# A nanobody against the chemotaxis protein CheW

The target is the purine-binding chemotaxis protein CheW from an Alphaproteobacteria bacterium. The site consists mostly of strands, where hydrophobic side chains and accessible backbone lie among charged residues. The binder is a 123-residue nanobody. All structures and changes in binding here are computed, not measured.

Target sequence: MNSEIIAPQSATIGSDSVREHSKFLIFSVNYEEYGVDIMTVREIKGWGDTTRLPNSPAYVRGVMNLRGVIVPIFDLRARFTGILTETTPKHVMIVLMAGERMVSILADTVSDIITANREDMKCAPDTETTIEQRYITGLIAVDQRMVVVLDIEKLLGKPLTPKP

Starting binder: QVQLQESGGGLVQAGGSLRLSCAASGRVSSDLVMGWFRQAPGKEREFVTAISLEDGSTNYADSVKGRFTISRDNAKNTAYLQMNSLKPEDTAVYYCAGRLLSDGDEPQDYYYWGQGTQVTVSS

This is the structural model for those sequences.
């Protein structure tokens, strides 16, 4: 019946838009929960049908052909720890936009979609993990736990470019 | 993490009825879409039907329209599949499946799966 859409009402630029709610996709890697802004997510697929890509960083697990578009697959466990994910059919690929490019991240599971007020997002603590802090948009509370919201564009770095 | 458990499969004569249940447990999102796929021997897993726990909207494969009905009980996080006018070609393992986004209804669009329950329709 009603086709009204609420989420797009946060078009205001500047500090006033900080009061808007956003939705986040919650997923897990190595028993840790992470979030991404759901507006960047295009689709979620079960793991499979991938082609290895030579001469790429180890955490670039391969590519998939998504309706004619070649989409790289980034193994977040490998990106965080250097250890490749031992994949199973229960692993997921989350297809999303990192800036202007379509990419996919390999994660252990997807668990929820949550709504959070951006004003309630907390800064990452100043700790020994400063390298990872630049890749963190913020922390949001979910029930009795904190979820790390990632900046996927920064985490994956520059656009893929051929190497000589 | 969502876990799915099917029940209700069995043997039934052609023209008969059977009701399957799928209970979701764990952290069940209000956005969960629950459905069924089926796989006969030697065939690919195919979509049967799905229902959104959020708003109750449904989708049915053409081969089951008018014979199968999916419903939900949100208090129990459970989806039900009422199968009427069963035919021998409905014989398959039926898998409960789940997803969170409004994706397509191909097997790769679902990422929570039950273990499957056998439905056998004798002629």
């Amino acid at each position: 019946m009603n086709s009204e859409i609420i989420a797009p009402q946060s078009a205001t630029i500047g500090s006033d838009s900080v009061r808007e709610h956003s939705k986040f996709l919650i997923f897990s890697v190595n028993y840790e929960e992470y979030g991404v802004d759901i507006m960047t997510v295009r689709e979620i697929k079960g793991w499979g049908d991938t082609t290895r890509l030579p001469n790429s960083p180890a955490y670039v697990r391969g590519v998939m052909n998504l309706r004619g578009v070649i989409v790289p697959i980034f193994d977040l466990r490998a990106r965080f720890t250097g250890i490749l994910t031992e994949t199973t059919p229960k692993h997921v690929m989350i297809v999303l936009m990192a800036g202007e490019r379509m990419v996919s991240i390999l994660a252990d599971t997807v668990s929820d979609i949550i709504t959070a007020n951006r004003e309630d997002m907390k800064c990452a603590p100043d700790t020994e993990t400063t390298i990872e802090q630049r890749y963190i948009t913020g922390l949001i509370a979910v029930d009795q736990r904190m979820v790390v919201v990632l900046d996927i564009e920064k985490l994956l770095g520059k656009p893929l470019t051929p190497k000589p | 993490q969502v876990q799915l458990q099917e029940s209700g499969g069995g043997l039934v004569q052609a023209g008969g009825s059977l009701r399957l249940s799928c209970a979701a447990s764990g952290r069940v999102s209000s956005d969960l879409v629950m459905g069924w796929f089926r796989q006969a021997p030697g065939k690919e897993r195919e979509f049967v039907t799905a229902i959104s726990l959020e708003d109750g909207s449904t989708n049915y494969a053409d081969s089951v329209k008018g014979r199968f009905t999916i419903s939900r009980d949100n208090a129990k996080n459970t989806a039900y599949l009422q199968m009427n006018s069963l035919k021998p070609e409905d014989t398959a393992v039926y898998y409960c499946a789940g997803r969170l986004l409004s994706d397509g209804d191909e097997p790769q669009d679902y990422y929570y799966w039950g273990q499957g329950t056998q439905v056998t329709v004798s002629s």

Numbering is sequential along each chain and follows no antibody scheme. Each mutant is compared with the reference, the best design so far, and its changes carry forward only where stated.

## The end of CDR3 and its neighbours

The first mutant is Y111K, which replaces a CDR3 tyrosine resting against target I44, V92 and V110. Here the change sharply lowers predicted binding. No reliable pose emerges, probably because a charged lysine suits this hydrophobic patch poorly.

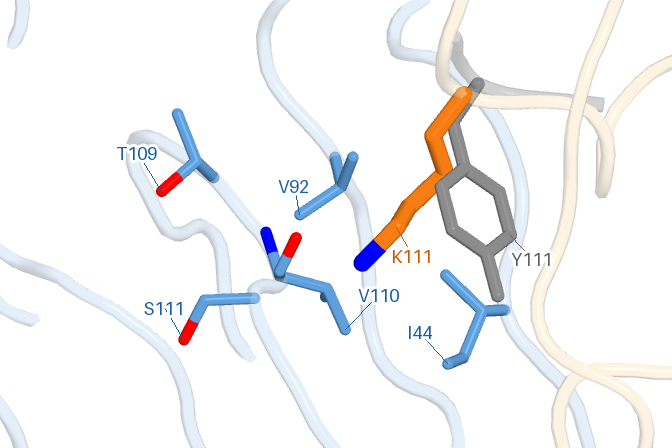
Y111K is overlaid on the reference pose near target I44, V92 and V110, with the old side chain gray, the new one orange and target residues blue. Throughout, dashed lines are the polar contacts of just the one model drawn; some don't hold up in repeat predictions, and the text doesn't count them.

The next mutant combines R27P, L100A, Y111D and Y112H. Besides the Y111 contacts, it involves the salt bridge from R27 to target E33, the packing of L100 against target D112 and I113, and the hydrogen bond from Y112 to the target V110 backbone. Adding these changes should make binding much weaker. The binder cannot be placed with confidence, and no single change can be blamed.

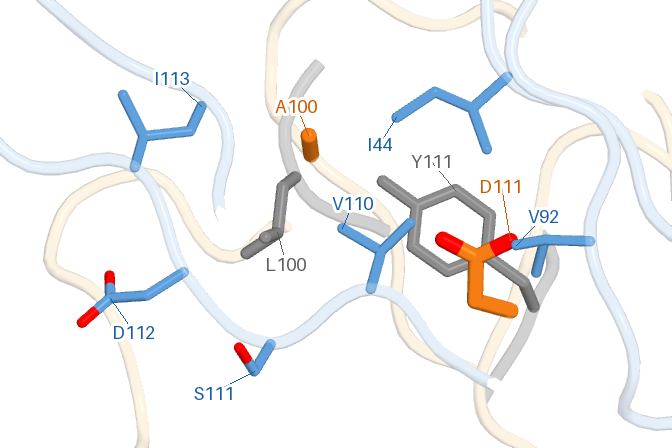
Y111D and L100A are overlaid on the reference pose near target I44, V110, D112 and I113.

Y112F removes the hydroxyl that bonds to the backbone of target V110. This mutant, set against the reference, is predicted to be a stronger binder, and it becomes the new reference. F112 packs against target V110, while S29 gains contact with target D112 and L101 with target V41. Nonpolar packing seems to be worth more here than the hydrogen bond.

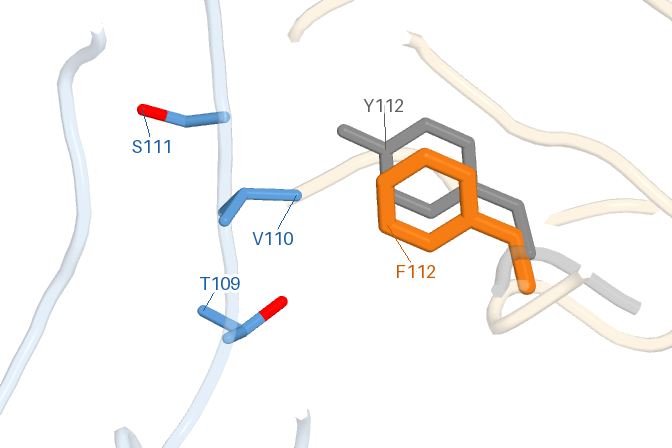
Y112F is shown beside target T109, V110 and S111.

## Polar contacts in CDR3 and CDR1

D103N neutralizes a CDR3 aspartate that, in the current reference, pairs with target R67 but lies close to the acidic target E43. Here the change raises predicted binding, and it is kept. N103 touches target E43 and hydrogen-bonds to it. Elsewhere, R27 trades a salt bridge with target D143 for contact with target S111. The likely gain is that an amide of similar size turns repulsion into a hydrogen bond.

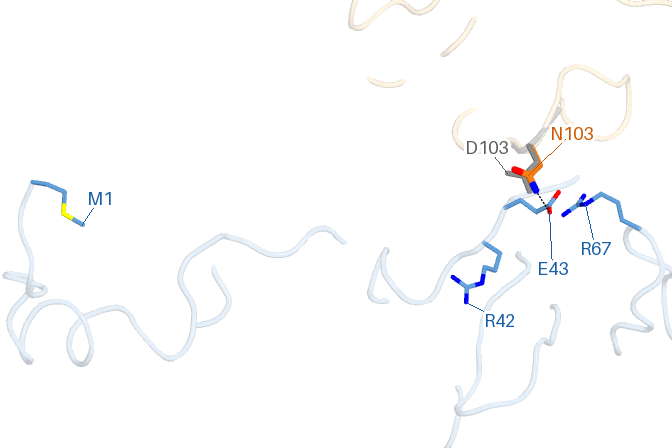
D103N is shown with target R42, E43 and R67.

S29N enlarges a CDR1 serine that lies against target D112 and hydrogen-bonds to it. Adding it to the binder should make binding far weaker. N29 keeps the bond and adds another to the target I113 backbone, while R27 leaves target S111. These contacts do not explain so large a drop.

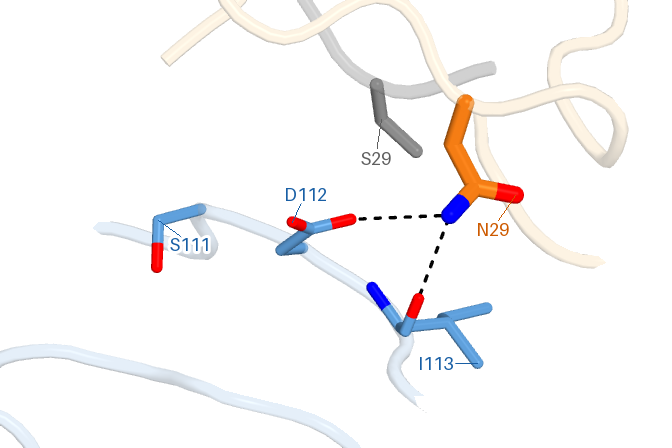
S29N is shown beside target S111, D112 and I113.

D109V replaces a CDR3 aspartate that sits near target E43 and forms a salt bridge with target K45. The mutant is modelled as a much weaker binder than the reference. Valine only grazes target I44, N103 loses its hold on target E43, and R27 leaves target S111. The salt bridge apparently outweighs any repulsion from the nearby acid.

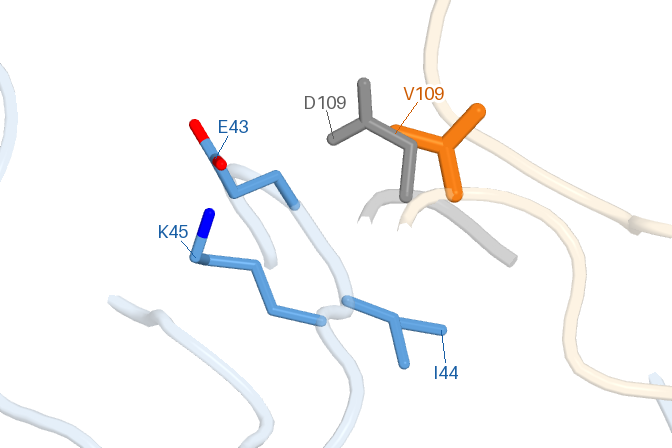
D109V is shown with target E43, I44 and K45.

## The surface around target I44

Y111R replaces the ring that now lies against target I44, K45, V92 and V110. Here computed binding falls steeply. As with lysine, no dependable pose is found, which suggests that the patch disfavors a charge even on a long side chain.

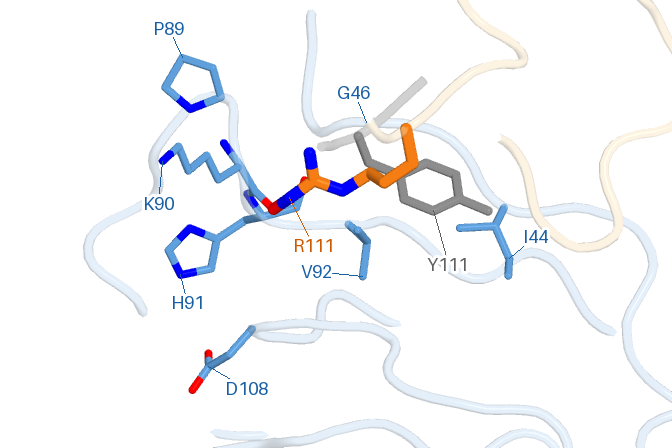
Y111R is shown near target I44, G46, V92 and D108.

Y111T puts a small, neutral residue on the same patch. The change should make binding much weaker. Threonine reaches only target V92, Q1 and S29 lose their hydrogen bonds to target T109 and D112, and R27 leaves target S111. The side chain is probably too short to cover target I44 and V110.

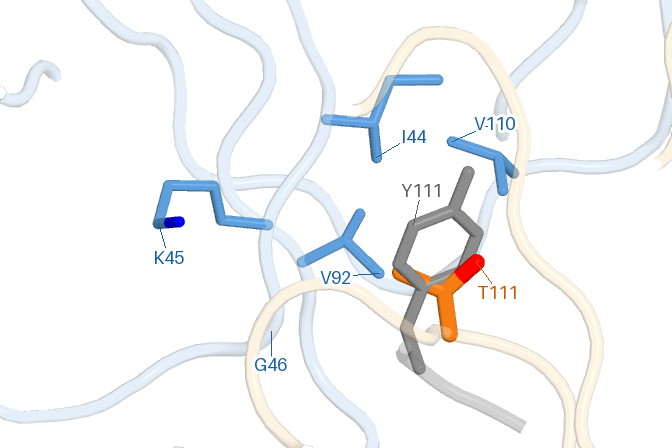
Y111T is shown with target I44, K45, V92 and V110.

S30K, D31E, L101I and Y111Q come together. In CDR1, S30 has no lasting contact and D31 sits near the like-charged target D112. In CDR3, L101 touches target V41 and I44, and Y111 covers its hydrophobic patch. Set against the reference, this mutant is a stronger predicted binder, and all four changes carry forward.

E31 forms a salt bridge with target K23 and touches target I113, although K30 brings a like charge near that lysine. I101 nestles among target I38, V41, E43, I44 and I113, bonding backbone to backbone with I44. Q111 still reaches target I44 and V110. S29 moves its hydrogen bond to the target I113 backbone, R27 trades target S111 for R145, and Q1 loses its bond to target T109. Better charge pairing and isoleucine's preference for strand geometry may both help, but neither effect is isolated.

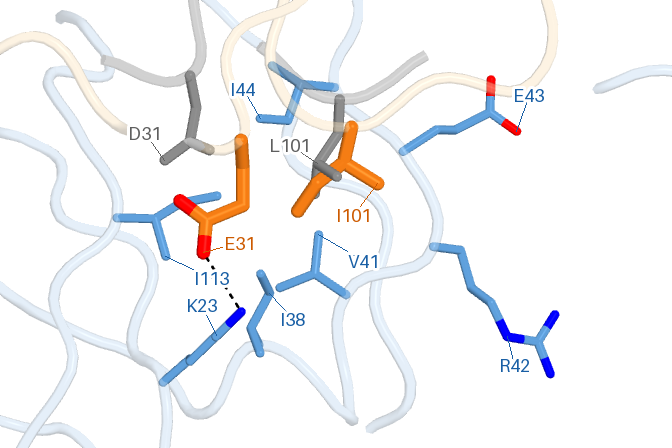
L101I and D31E are shown with target K23, I38, V41, I44 and I113.

## The CDR3 core and its rim

The next mutant carries R27F, E31Q, N103H and D109I. In the reference, R27 lies against target D112 and R145, N103 meets target E43 and R67, and E31 and D109 pair with target K23 and K45. Here the changes greatly lower predicted binding. No convincing pose remains. Removing both acids is a plausible cause, though the other changes may contribute.

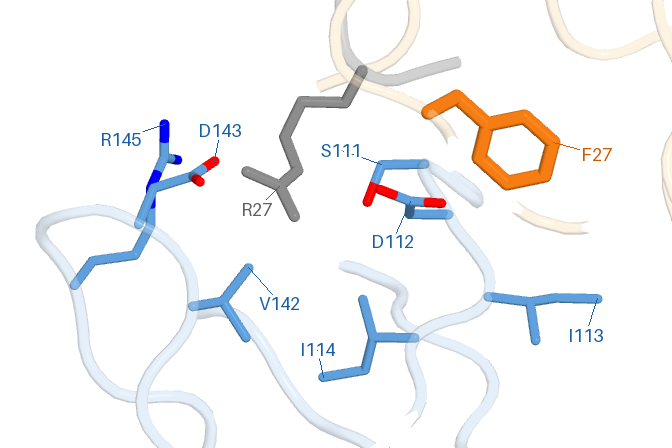
R27F is shown near target D112, D143 and R145.

I101F puts a ring in place of the isoleucine seated among target I38, V41, E43, I44 and I113. Adding it should make binding far weaker. F101 touches target I38, V41, R42 and E43 but loses I44, I113 and the backbone bond, and Q108 comes away from target K45 and G46. The ring may be too bulky to let CDR3 lie along the strand.

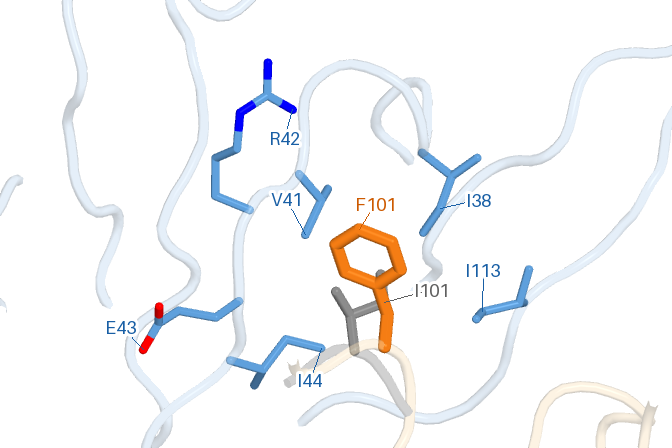
I101F is shown among target I38, V41, R42, I44 and I113.

R27L, L100F, D109Y and Q111E are tested together. The old residues contact, respectively, target D112 and R145, D112 and I113, K45, and I44 and V110. The mutant is expected to be a much weaker binder than the reference. Its placement is uncertain. Losing the salt bridge and putting a charge at binder position 111 would both fit the earlier results, but their effects cannot be separated.

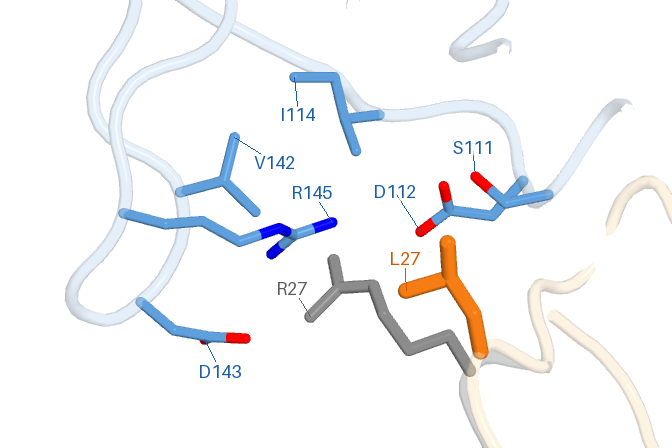
R27L is overlaid on the reference pose near target D112, D143 and R145.

F112L exchanges the ring resting on target V110 for a smaller aliphatic group. Here predicted binding drops sharply. With no trustworthy pose, the reason is tentative: the position may need the size or flat face of a ring as well as hydrophobicity.

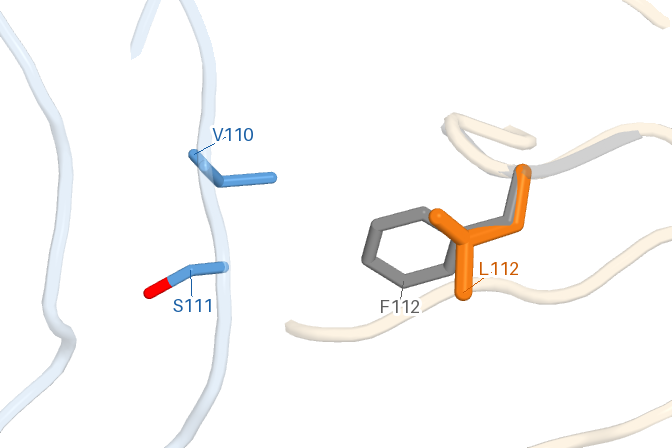
F112L is overlaid on the reference pose beside target V110 and S111.

I101P replaces the closely packed isoleucine whose backbone pairs with target I44. This change should make binding much weaker. The model settles on no clear pose. Proline lacks a backbone NH and restricts the chain, so it probably disrupts the pairing as well as the packing.

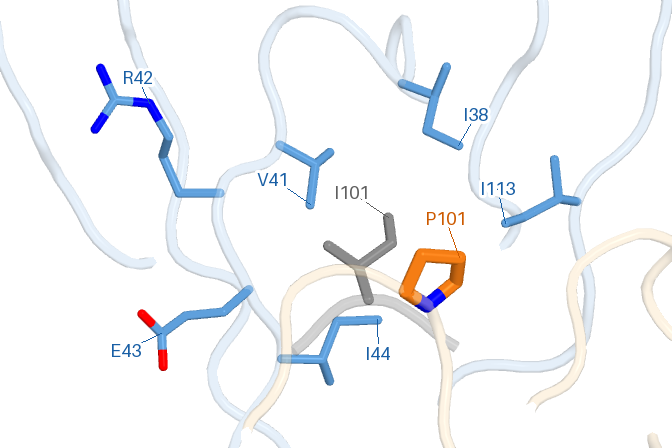
I101P is overlaid on the reference pose near target I38, V41, I44 and I113.

L100F, now alone, enlarges the leucine lying on target D112 and I113. The mutant is predicted to be a roughly equivalent binder, and the reference stays. The pose shifts, with F100 also reaching target V110 and S111, and S29 touching target I113. However, I101 loses its packing against target I44 and N103 its bond to target E43, so gains and losses may cancel.

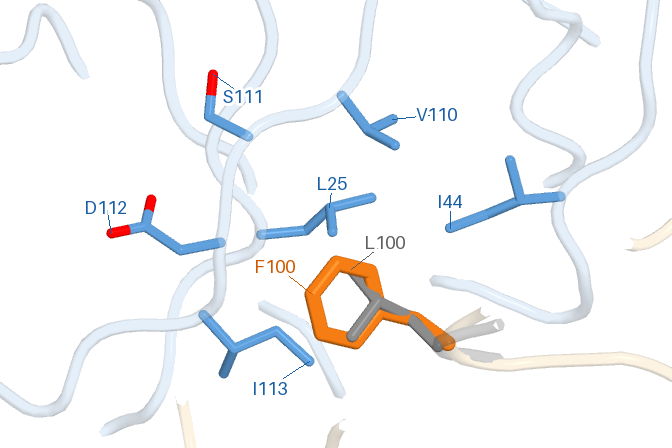
L100F is shown with target V110, S111, D112 and I113.

## Along the target strand from R42 to G46

D109T replaces the acidic partner of target K45 with a neutral, polar residue. Here the change lowers computed binding by a wide margin. Threonine only brushes target I44, and Q108 loses its contacts with target K45 and G46. Together with the valine result, this points to a need for the negative charge, though the branched shape of both replacements could also matter.

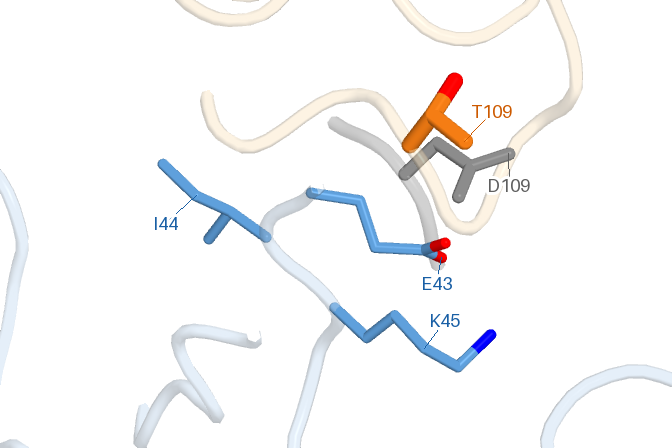
D109T is shown beside target E43, I44 and K45.

S102R lengthens a CDR3 serine that has only faint contact with target E43. Adding it to the binder should make binding weaker. The arginine scarcely reaches target R42, and hydrogen bonds disappear from I101, N103 and Q108 to target I44, E43 and G46, respectively. The large side chain seems to unsettle the loop while adding little.

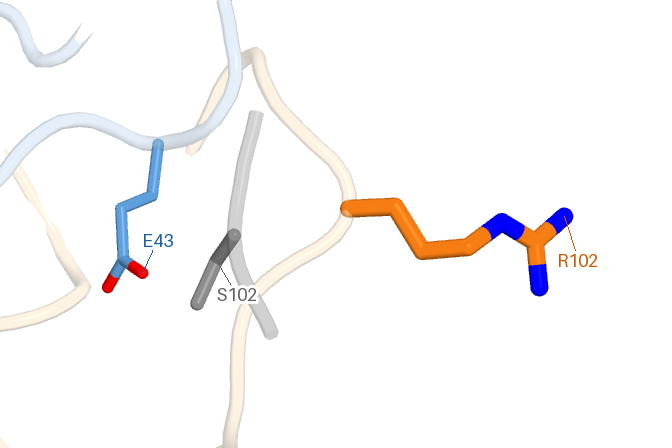
S102R is shown beside target E43.

Another mutant combines R27E, I101M, S102R and D109F. In the reference, R27 touches target D112 and R145, I101 pairs with target I44, S102 skims target E43, and D109 bridges to target K45. The mutant is a far weaker predicted binder. It adopts a different pose, with M101 against target I38, V41, R42 and I44. R102 bonds backbone to backbone with target R42 but lies against the like-charged target R67. E27 has no stable partner, and F109 hardly meets target I113. The new contacts apparently cannot replace the old arrangement.

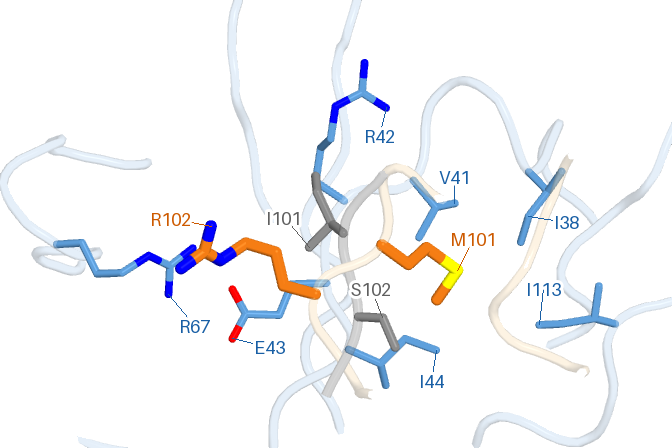
I101M and S102R are shown near target V41, R42, I44 and R67, with the old binder overlaid on the new pose.

## The whole interface

The best design carries S30K, D31E, L101I, D103N, Y111Q and Y112F. It is predicted to bind far better than the starting nanobody, and its interface is modelled with confidence.

Final binder: QVQLQESGGGLVQAGGSLRLSCAASGRVSKELVMGWFRQAPGKEREFVTAISLEDGSTNYADSVKGRFTISRDNAKNTAYLQMNSLKPEDTAVYYCAGRLISNGDEPQDYQFWGQGTQVTVSS

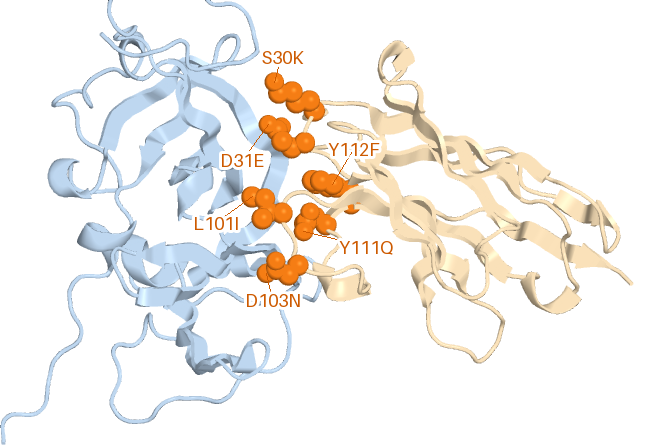
The final complex shows the target in pale blue and the binder in pale orange, with side chains that differ from the start as orange spheres.

The predictions favor a CDR3 that lies along the target strand, with I101 and Q108 bonding to the backbone of target I44 and G46. Binder position 101 suits isoleucine, while 112 suits phenylalanine against target V110, and 100 accepts leucine or phenylalanine. Position 111 appears to need an uncharged side chain long enough to reach target I44 and V110, such as tyrosine or, with its accompanying changes, glutamine.

Charge preferences are local. A neutral amide is favored at binder position 103, facing target E43, but aspartate is favored at 109, facing target K45. Binder E31 and the CDR2 residue E54 pair with target K23, although neither is tested alone. The predictions argue against charged or short residues at binder position 111, phenylalanine or proline at 101, leucine at 112, asparagine at 29, arginine at 102, and loss of the acid at 109.